# Tuning a minibinder against arsenate reductase

The target is arsenate reductase.

Target sequence: MEIWHNPSCSKSRAARSALGDNRPEHTERRYLDDPPTVAELDDVLGKLGREPWDITRMKEARAKELGLATEPRDRATWLRILADNPILIERPIVITDDGRAFVARTPEAVDEALS

Starting binder sequence: NFHFYNINKKKQKEIKKMAKGMSIRDAMALVDYMIDEVNASPLATEDDKDFLIDTYEELEKLAQ

Modelled complex:
């Protein structure tokens, strides 16, 4: 089990704490310091059942700087945008050993990831 | 940090109070303005941003 963790985010800390209590063997990815590749994002999005724009933090200052509100929704382009600008990636993401993924921002999503 | 954190929490409470008397679309516009303020502030935290962004998204669902 892996968590894409931002320690400055309380929801990311809450999910990490639940994983520490229930899956002490989990790995932590500091994705702001070790950005996911396009290939890793493509794989995780497949497990989430989502498109890149569905996990993009559109209200970050960086999204406005890039003009993402008017950026055409081309999957390859948006995968590159997220890989190059990891602050835009919604967090935390939990990836399970059985090939599922969750945007674990609620207790319910965390419980589902632990199931 | 402690002093500025307390100011941000009071500001968040004032936003919620003001939004109670507003249309959903007007409340979204106010919260969007506050997100821009937080993004421009070196003293704002990730949790300040998350609170406002999450609030915007909940208002957006209600506007549907």
């Amino acid at each position: 089990m892996e968590i894409w963790h931002n320690p400055s985010c309380s929801k990311s800390r809450a999910a990490r704490s639940a994983l520490g209590d229930n899956r002490p063997e989990h790995t932590e990815r500091r994705y702001l310091d070790d950005p996911p590749t396009v290939a890793e994002l493509d794989d995780v999005l497949g497990k989430l059942g989502r498109e890149p724009w569905d996990i993009t933090r559109m209200k970050e200052a960086r999204a406005k700087e890039l003009g993402l509100a008017t950026e055409p929704r081309d999957r390859a382009t948006w995968l590159r945008i997220l890989a190059d600008n990891p602050i835009l990636i919604e967090r935390p993401i939990v990836i399970t050993d059985d090939g599922r993924a969750f945007v674990a921002r609620t207790p319910e999503a965390v419980d589902e990831a632990l199931s | 940090n402690f002093h500025f954190y307390n100011i941000n929490k009071k500001k968040q409470k004032e936003i919620k109070k003001m939004a109670k008397g507003m249309s959903i679309r007007d409340a979204m516009a106010l919260v969007d303005y506050m997100i821009d303020e937080v993004n421009a502030s070196p003293l704002a935290t990730e949790d300040d941003k998350d609170f406002l962004i999450d609030t915007y998204e909940e208002l957006e669902k209600l506007a549907q």

All structures and binding effects described here are computed predictions, not experimental measurements.

## 1. N39→H and A44→G

The starting design is the first template, the design on which mutations are made and against which they are judged. Its N39, in helix 2, hydrogen-bonds to the backbone of target K59 and rests against target A61. Binder A44 lies in a loop with no steady target contact.

The predicted effect of N39→H with A44→G is unfavorable for binding, so the template stays. The variant cannot be placed reliably on the target. Histidine may miss the backbone hydrogen bond, or glycine may loosen the loop.

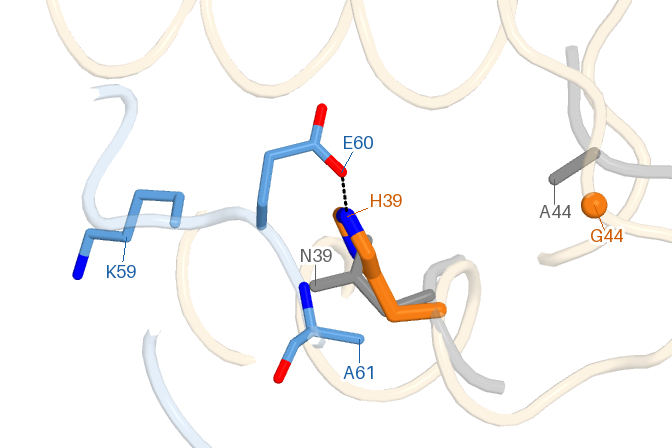
N39→H and A44→G near target K59, E60 and A61, with old side chains in gray, new ones in orange and target residues in blue. In every panel, a dashed line is a polar contact in that particular model; the text goes by what most predictions agree on, which may be fewer bonds.

## 2. N39→A and D47→L

Binder N39 holds the backbone of target K59. Binder D47, in helix 3, lies against target S10, hydrogen-bonds to its backbone and side chain, and forms a salt bridge with target R13.

The computed verdict on this pair is detrimental. No dependable complex emerges, but neither new side chain can form hydrogen bonds, so either mutation could be responsible.

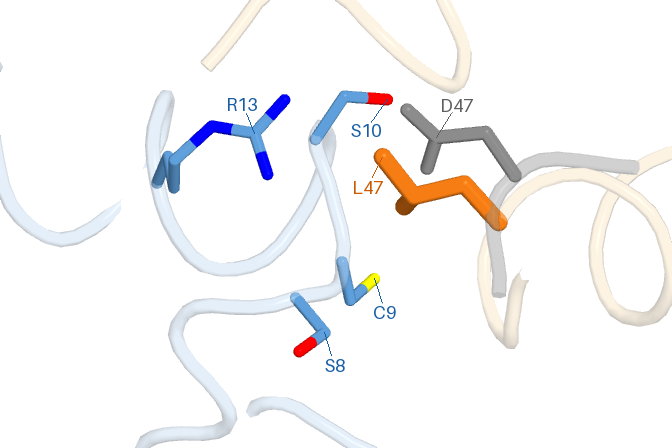
D47→L, overlaid on the template's pose, beside target S8, C9, S10 and R13.

## 3. E46→D and D50→G

Both positions lie in binder helix 3. E46 touches target S8 and pairs with target R91, close to the like charge of target E60. D50 forms salt bridges with target R57, R91 and R105.

With these mutations, predicted binding comes out weaker than for the template. The new contacts are uncertain. Removing a carboxylate from an arginine cluster is a plausible cost, though glycine may also destabilize the helix and D46 may be too short.

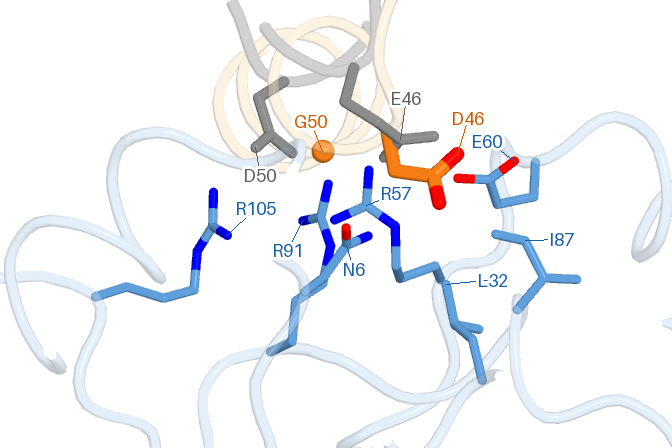
E46→D and D50→G, overlaid on the template's pose, among target R57, E60, R91 and R105.

## 4. I35→D and Y56→D

Binder I35 in helix 2 and Y56 in helix 3 both lie against target K59.

Changing both to aspartate is expected to weaken binding, and the variant has no well-defined position on the target. Lysine carries its charge on a long hydrocarbon stem, which isoleucine and tyrosine probably cover better than short acids can.

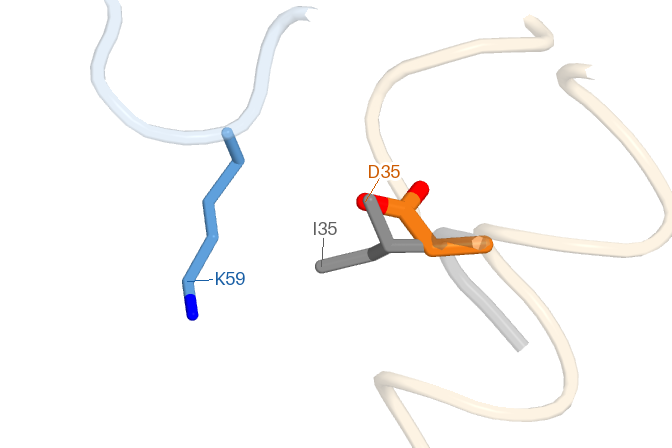
I35→D, superimposed on the template's pose, next to target K59.

## 5. K49→M

Binder K49, in helix 3, forms a salt bridge with target E60. Methionine has a similar shape but no charge.

Under K49→M, predicted affinity for the target goes down. There is no trustworthy structure to inspect. Methionine cannot make the salt bridge, but the cost could equally come from placing a nonpolar group in polar surroundings.

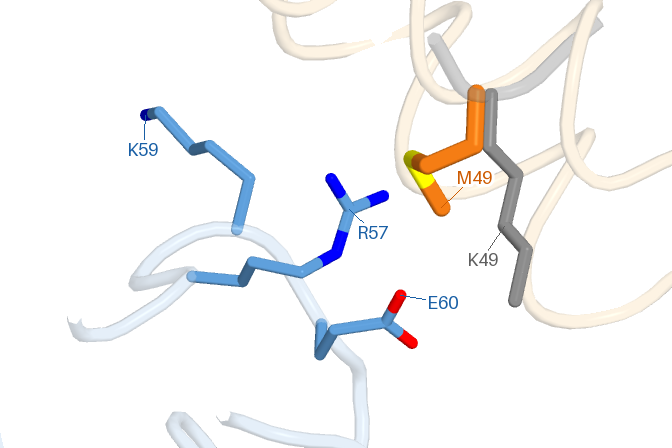
K49→M beside target R57, K59 and E60.

## 6. N39→R and Y56→K

Both binder residues meet target K59, N39 through a backbone hydrogen bond and Y56 through packing.

The modelled effect of the pair is unfavorable for binding. The bound geometry is unresolved, but added positive charge near target K59 and K64 may be repelled, on top of any loss of the original contacts.

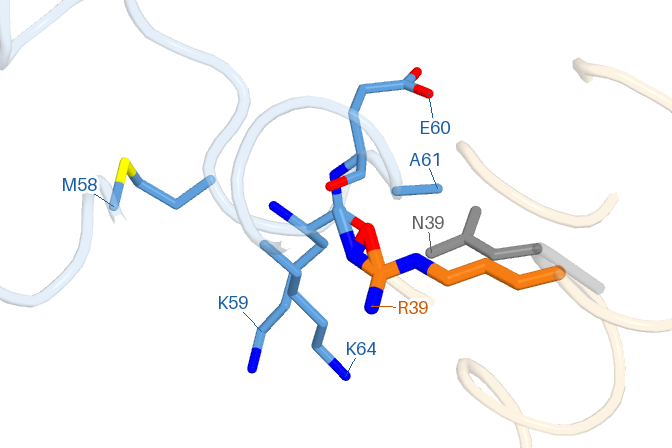
N39→R near target M58, K59, E60, A61 and K64.

## 7. D50→E

Binder D50 bridges to target R57, R91 and R105. Glutamate keeps its charge and adds a methylene group.

The prediction judges D50→E detrimental, without settling on a bound arrangement. Since the charge is unchanged, the arginine cluster seems to need the carboxylate at the shorter reach of aspartate.

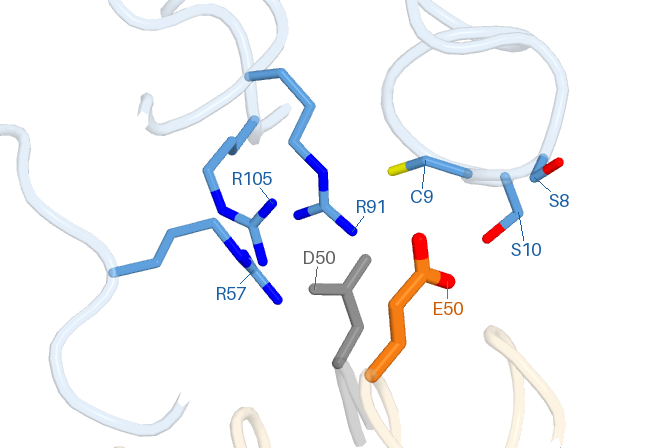
D50→E, overlaid on the template's pose, among target S10, R57, R91 and R105.

## 8. I35→W and D47→H

Binder I35 leans on target K59, while binder D47 engages target S10 and R13.

With tryptophan and histidine in their places, modelled binding is weaker than for the template. The new contacts cannot be assigned. Tryptophan may be too bulky, and histidine lacks the negative charge that suits target R13; the two effects cannot be separated.

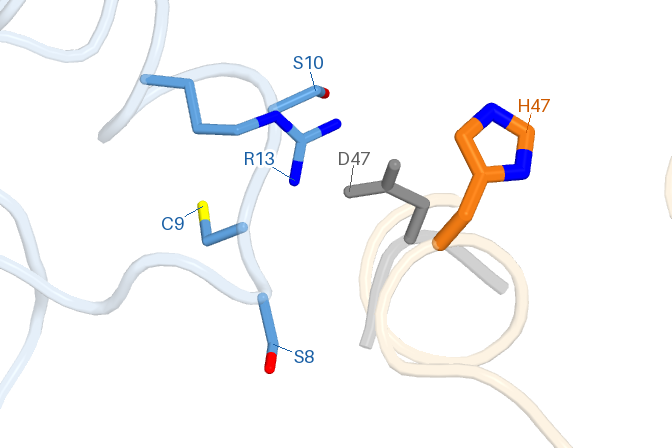
D47→H, superimposed on the template's pose, beside target S8, C9, S10 and R13.

## 9. K49→R

Binder K49 pairs with target E60. Arginine offers the same charge on a broader, flatter group.

K49→R is expected to weaken binding. No reliable structure shows why, but positive charge alone is apparently not enough here. Side-chain size or shape may matter more.

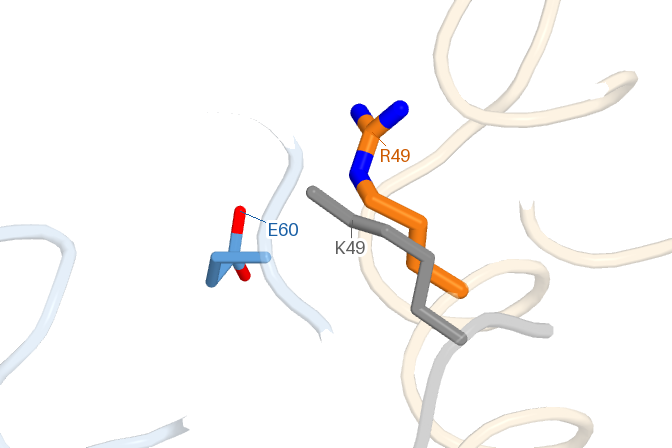
K49→R next to target E60.

## 10. I35→D

This mutation from variant 4 now appears alone, replacing the binder isoleucine that rests on target K59 while keeping binder Y56.

Under I35→D, computed affinity falls. Although the variant's placement is uncertain, the result suggests that nonpolar packing at position 35 is worth more than another acid near the lysine. Aspartate also tends to destabilize helices.

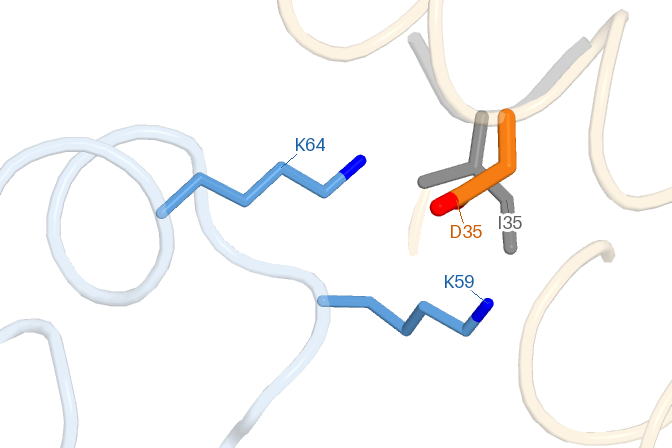
I35→D near target K59 and K64.

## 11. K49→H and D54→W

In binder helix 3, K49 pairs with target E60, and D54 forms salt bridges with target K11 and R105.

The predicted effect of the two mutations is unfavorable for binding, and no clear binding mode appears. Tryptophan cannot replace the ionic contacts of D54, although this variant alone does not show which mutation is costly.

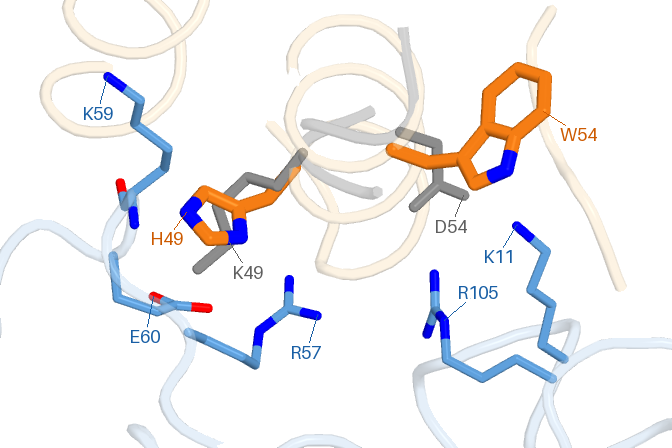
K49→H and D54→W, overlaid on the template's pose, with target K11, R57, K59, E60 and R105.

## 12. E46→I and D47→E

Binder E46 contacts target S8 and R91, and its neighbor D47 holds target S10 and R13.

The modelled verdict on the double mutation is detrimental. Without a dependable structure, two explanations remain open: isoleucine gives up the salt bridge to target R91, and the longer acid at position 47 may misalign the hydrogen bonds to target S10.

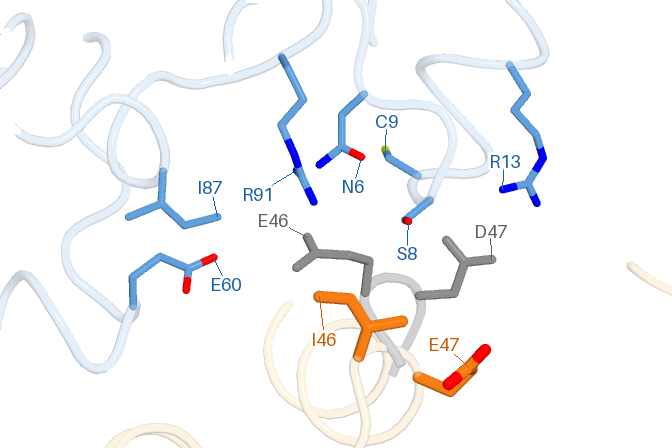
E46→I and D47→E, superimposed on the template's pose, near target S8, C9, R13 and R91.

## 13. N39→S

Binder N39, which bonds to the backbone of target K59 and touches target A61, now changes by itself.

With N39→S, predicted binding comes out weaker than for the template. Its contacts are undetermined, but serine may be too short to reach that backbone. Histidine, alanine and arginine also fare poorly in paired mutations, consistent with a preference for asparagine's length and amide group.

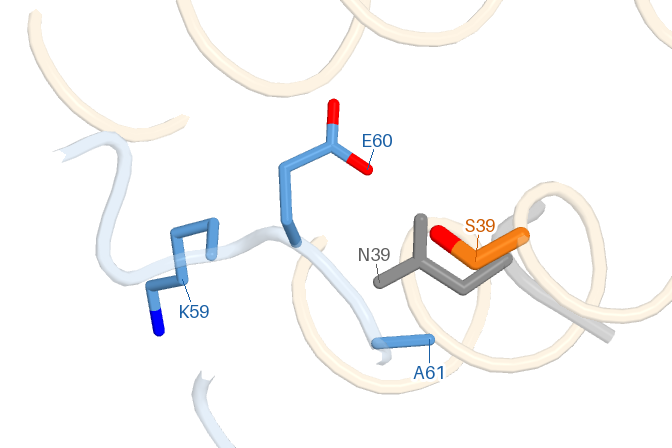
N39→S beside target K59, E60 and A61.

## 14. K49→H

Histidine again replaces binder K49, the partner of target E60, this time with binder D54 intact.

K49→H is expected to leave binding about as it is, and it is not carried forward. The complex remains uncertain, so contacts cannot explain why histidine is tolerated when methionine and arginine are not. Histidine is usually uncharged, which suggests that the salt bridge is dispensable. The result also points to D54→W as the likely liability in variant 11.

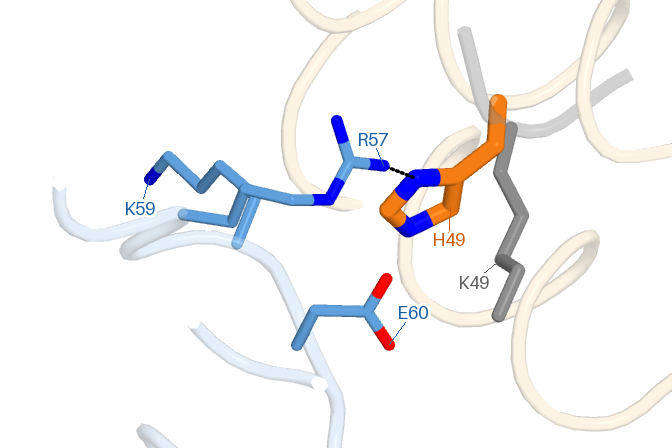
K49→H beside target R57, K59 and E60.

## 15. D47→T

Binder D47 hydrogen-bonds to target S10 and pairs with target R13. Threonine is also small and polar, but neutral and branched.

Under D47→T, predicted affinity drops, and the binder cannot be positioned with confidence. Leucine, histidine and glutamate here also belong to poorer variants, so the site probably favors both the charge and the length of aspartate.

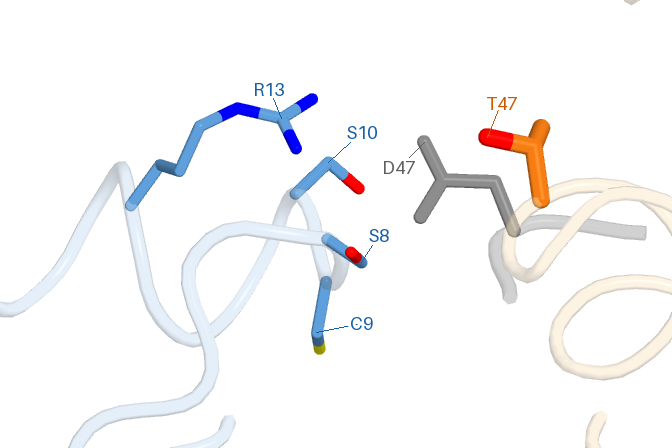
D47→T, overlaid on the template's pose, beside target S8, C9, S10 and R13.

## 16. I53→E

Binder I53, in helix 3, lies against target K59 in the template, which is still the starting design.

The predicted effect of I53→E is strongly favorable for binding, and the variant becomes the template. E53 still touches target K59 and adds a salt bridge to target R57. Glutamate probably suits the site because its methylene groups retain some packing while its carboxylate reaches the arginine.

The surrounding network also shifts. Binder E46 gains contact with target C9 and a salt bridge to target R57, and is no longer close to target E60. Binder D50 gives up target R57 and now sits near the like charge of target E90, while binder K49 loses its bridge to target E60. The gain may reflect this whole rearrangement.

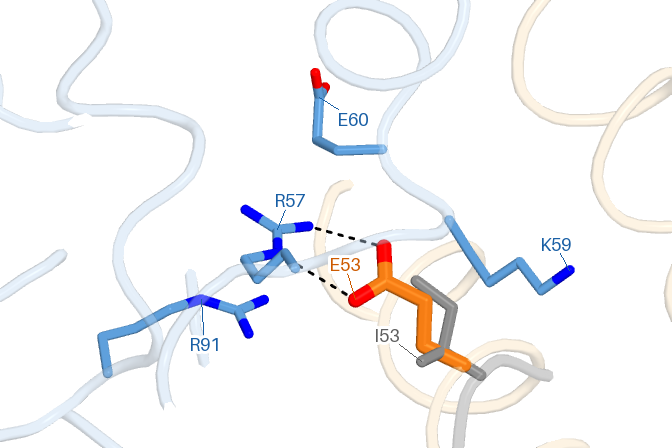
I53→E among target R57, K59, E60 and R91.

## 17. A19→V and E57→R

Binder A19, in helix 1, makes no lasting contact with the target. Binder E57, in helix 3, sits close to another acid, target E90.

The computed verdict on the pair is beneficial, and both mutations join E53 in the template. Binder R57 forms a salt bridge with target E90, though it also lies near the positive target R105. Binder E46 gains a hydrogen bond to target N6, and binder V19 has no steady target contact. Turning repulsion into attraction is the likeliest explanation, but a contribution from V19 through the binder's fold cannot be excluded.

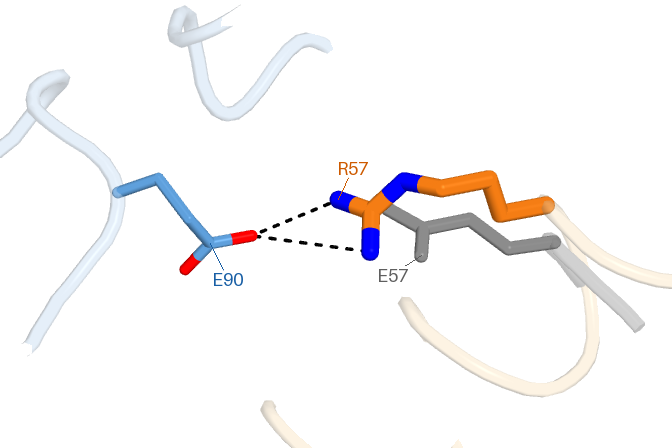
Binder E57→R next to target E90.

## 18. E53→H

In the current template, binder E53 forms a salt bridge with target R57.

With E53→H, modelled binding comes out weaker, so glutamate stays. H53 hydrogen-bonds to target R57 and rests against target K59 and E60. Binder D50 regains its bridge to target R57, but binder E46 loses its contacts with target N6, C9 and R57 and again approaches target E60. Since isoleucine and histidine both give this arrangement, a negative charge at position 53 appears to support the more favorable network around E46.

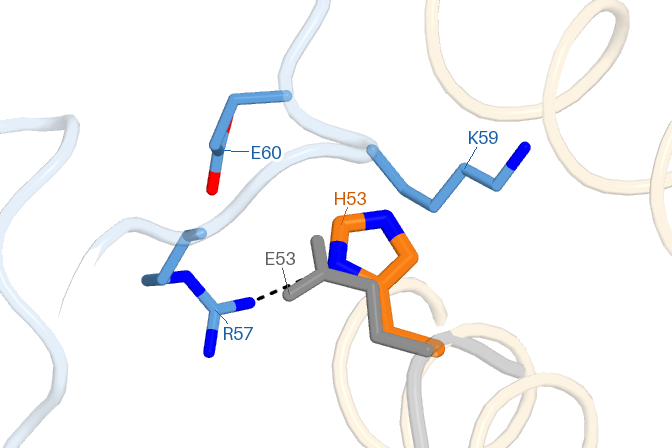
E53→H among target R57, K59 and E60.

## 19. E46→D and D54→F

Binder E46 now hydrogen-bonds to target N6, lies against target S8 and C9, and bridges target R57 and R91. Binder D54 pairs with target K11 and R105, near the like charge of target E90.

Together, E46→D and D54→F are expected to weaken binding greatly, and neither is kept. No reliable complex is obtained. Aspartate may fall short of the partners of E46, while phenylalanine forfeits the salt bridges of D54. Neither mutation is tested alone, so their shares are unknown.

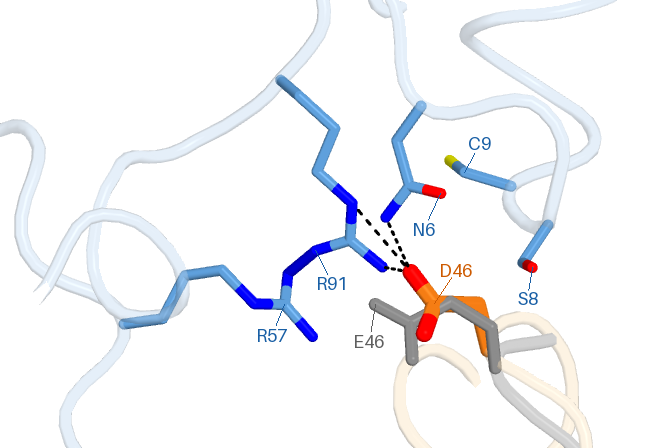
E46→D near target N6, S8, C9, R57 and R91.

## The final design and what the target favors

The best design carries A19→V, I53→E and E57→R, and is predicted to bind far better than the starting design, with a confidently modelled interface.

Final binder sequence: NFHFYNINKKKQKEIKKMVKGMSIRDAMALVDYMIDEVNASPLATEDDKDFLEDTYRELEKLAQ

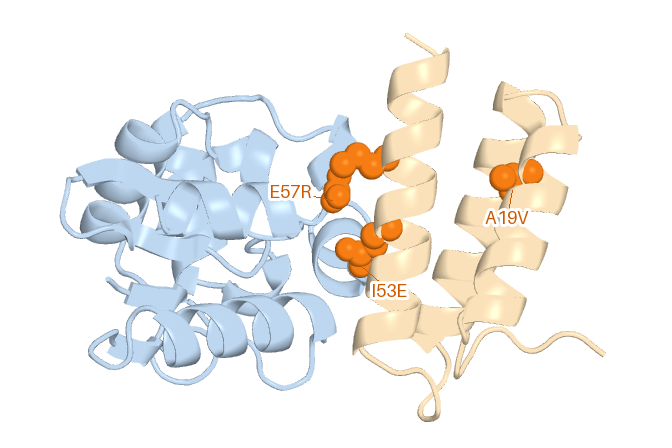
The final complex, with the target in pale blue, the binder in pale orange and the side chains that differ from the start as orange spheres.

The predictions favor an acidic face on binder helix 3, matched to a largely basic target surface. E46 reaches target N6, R57 and R91; D47 holds target S10 and R13; D50 pairs with target R91 and R105; and D54 pairs with target K11 and R105. Glutamate at binder position 53, facing target R57, gives the clearest predicted gain from a single mutation. Opposite target E90 the preference appears to reverse, favoring arginine at binder position 57, though that mutation is seen only alongside A19→V.

Around target K59, the predictions favor keeping the packing of binder I35 and Y56 and the backbone hydrogen bond of binder N39. Binder D32 pairs with target K59 and K64, and binder D36 with target K64, although neither acid is varied.

The changes to avoid, by these predictions, are removing the acids that face the target's basic residues, lengthening binder D50, shortening binder N39, putting aspartate at position 35, and putting methionine or arginine at position 49. Complementary charge appears to help only when the side chain also has the reach and shape to fit its site.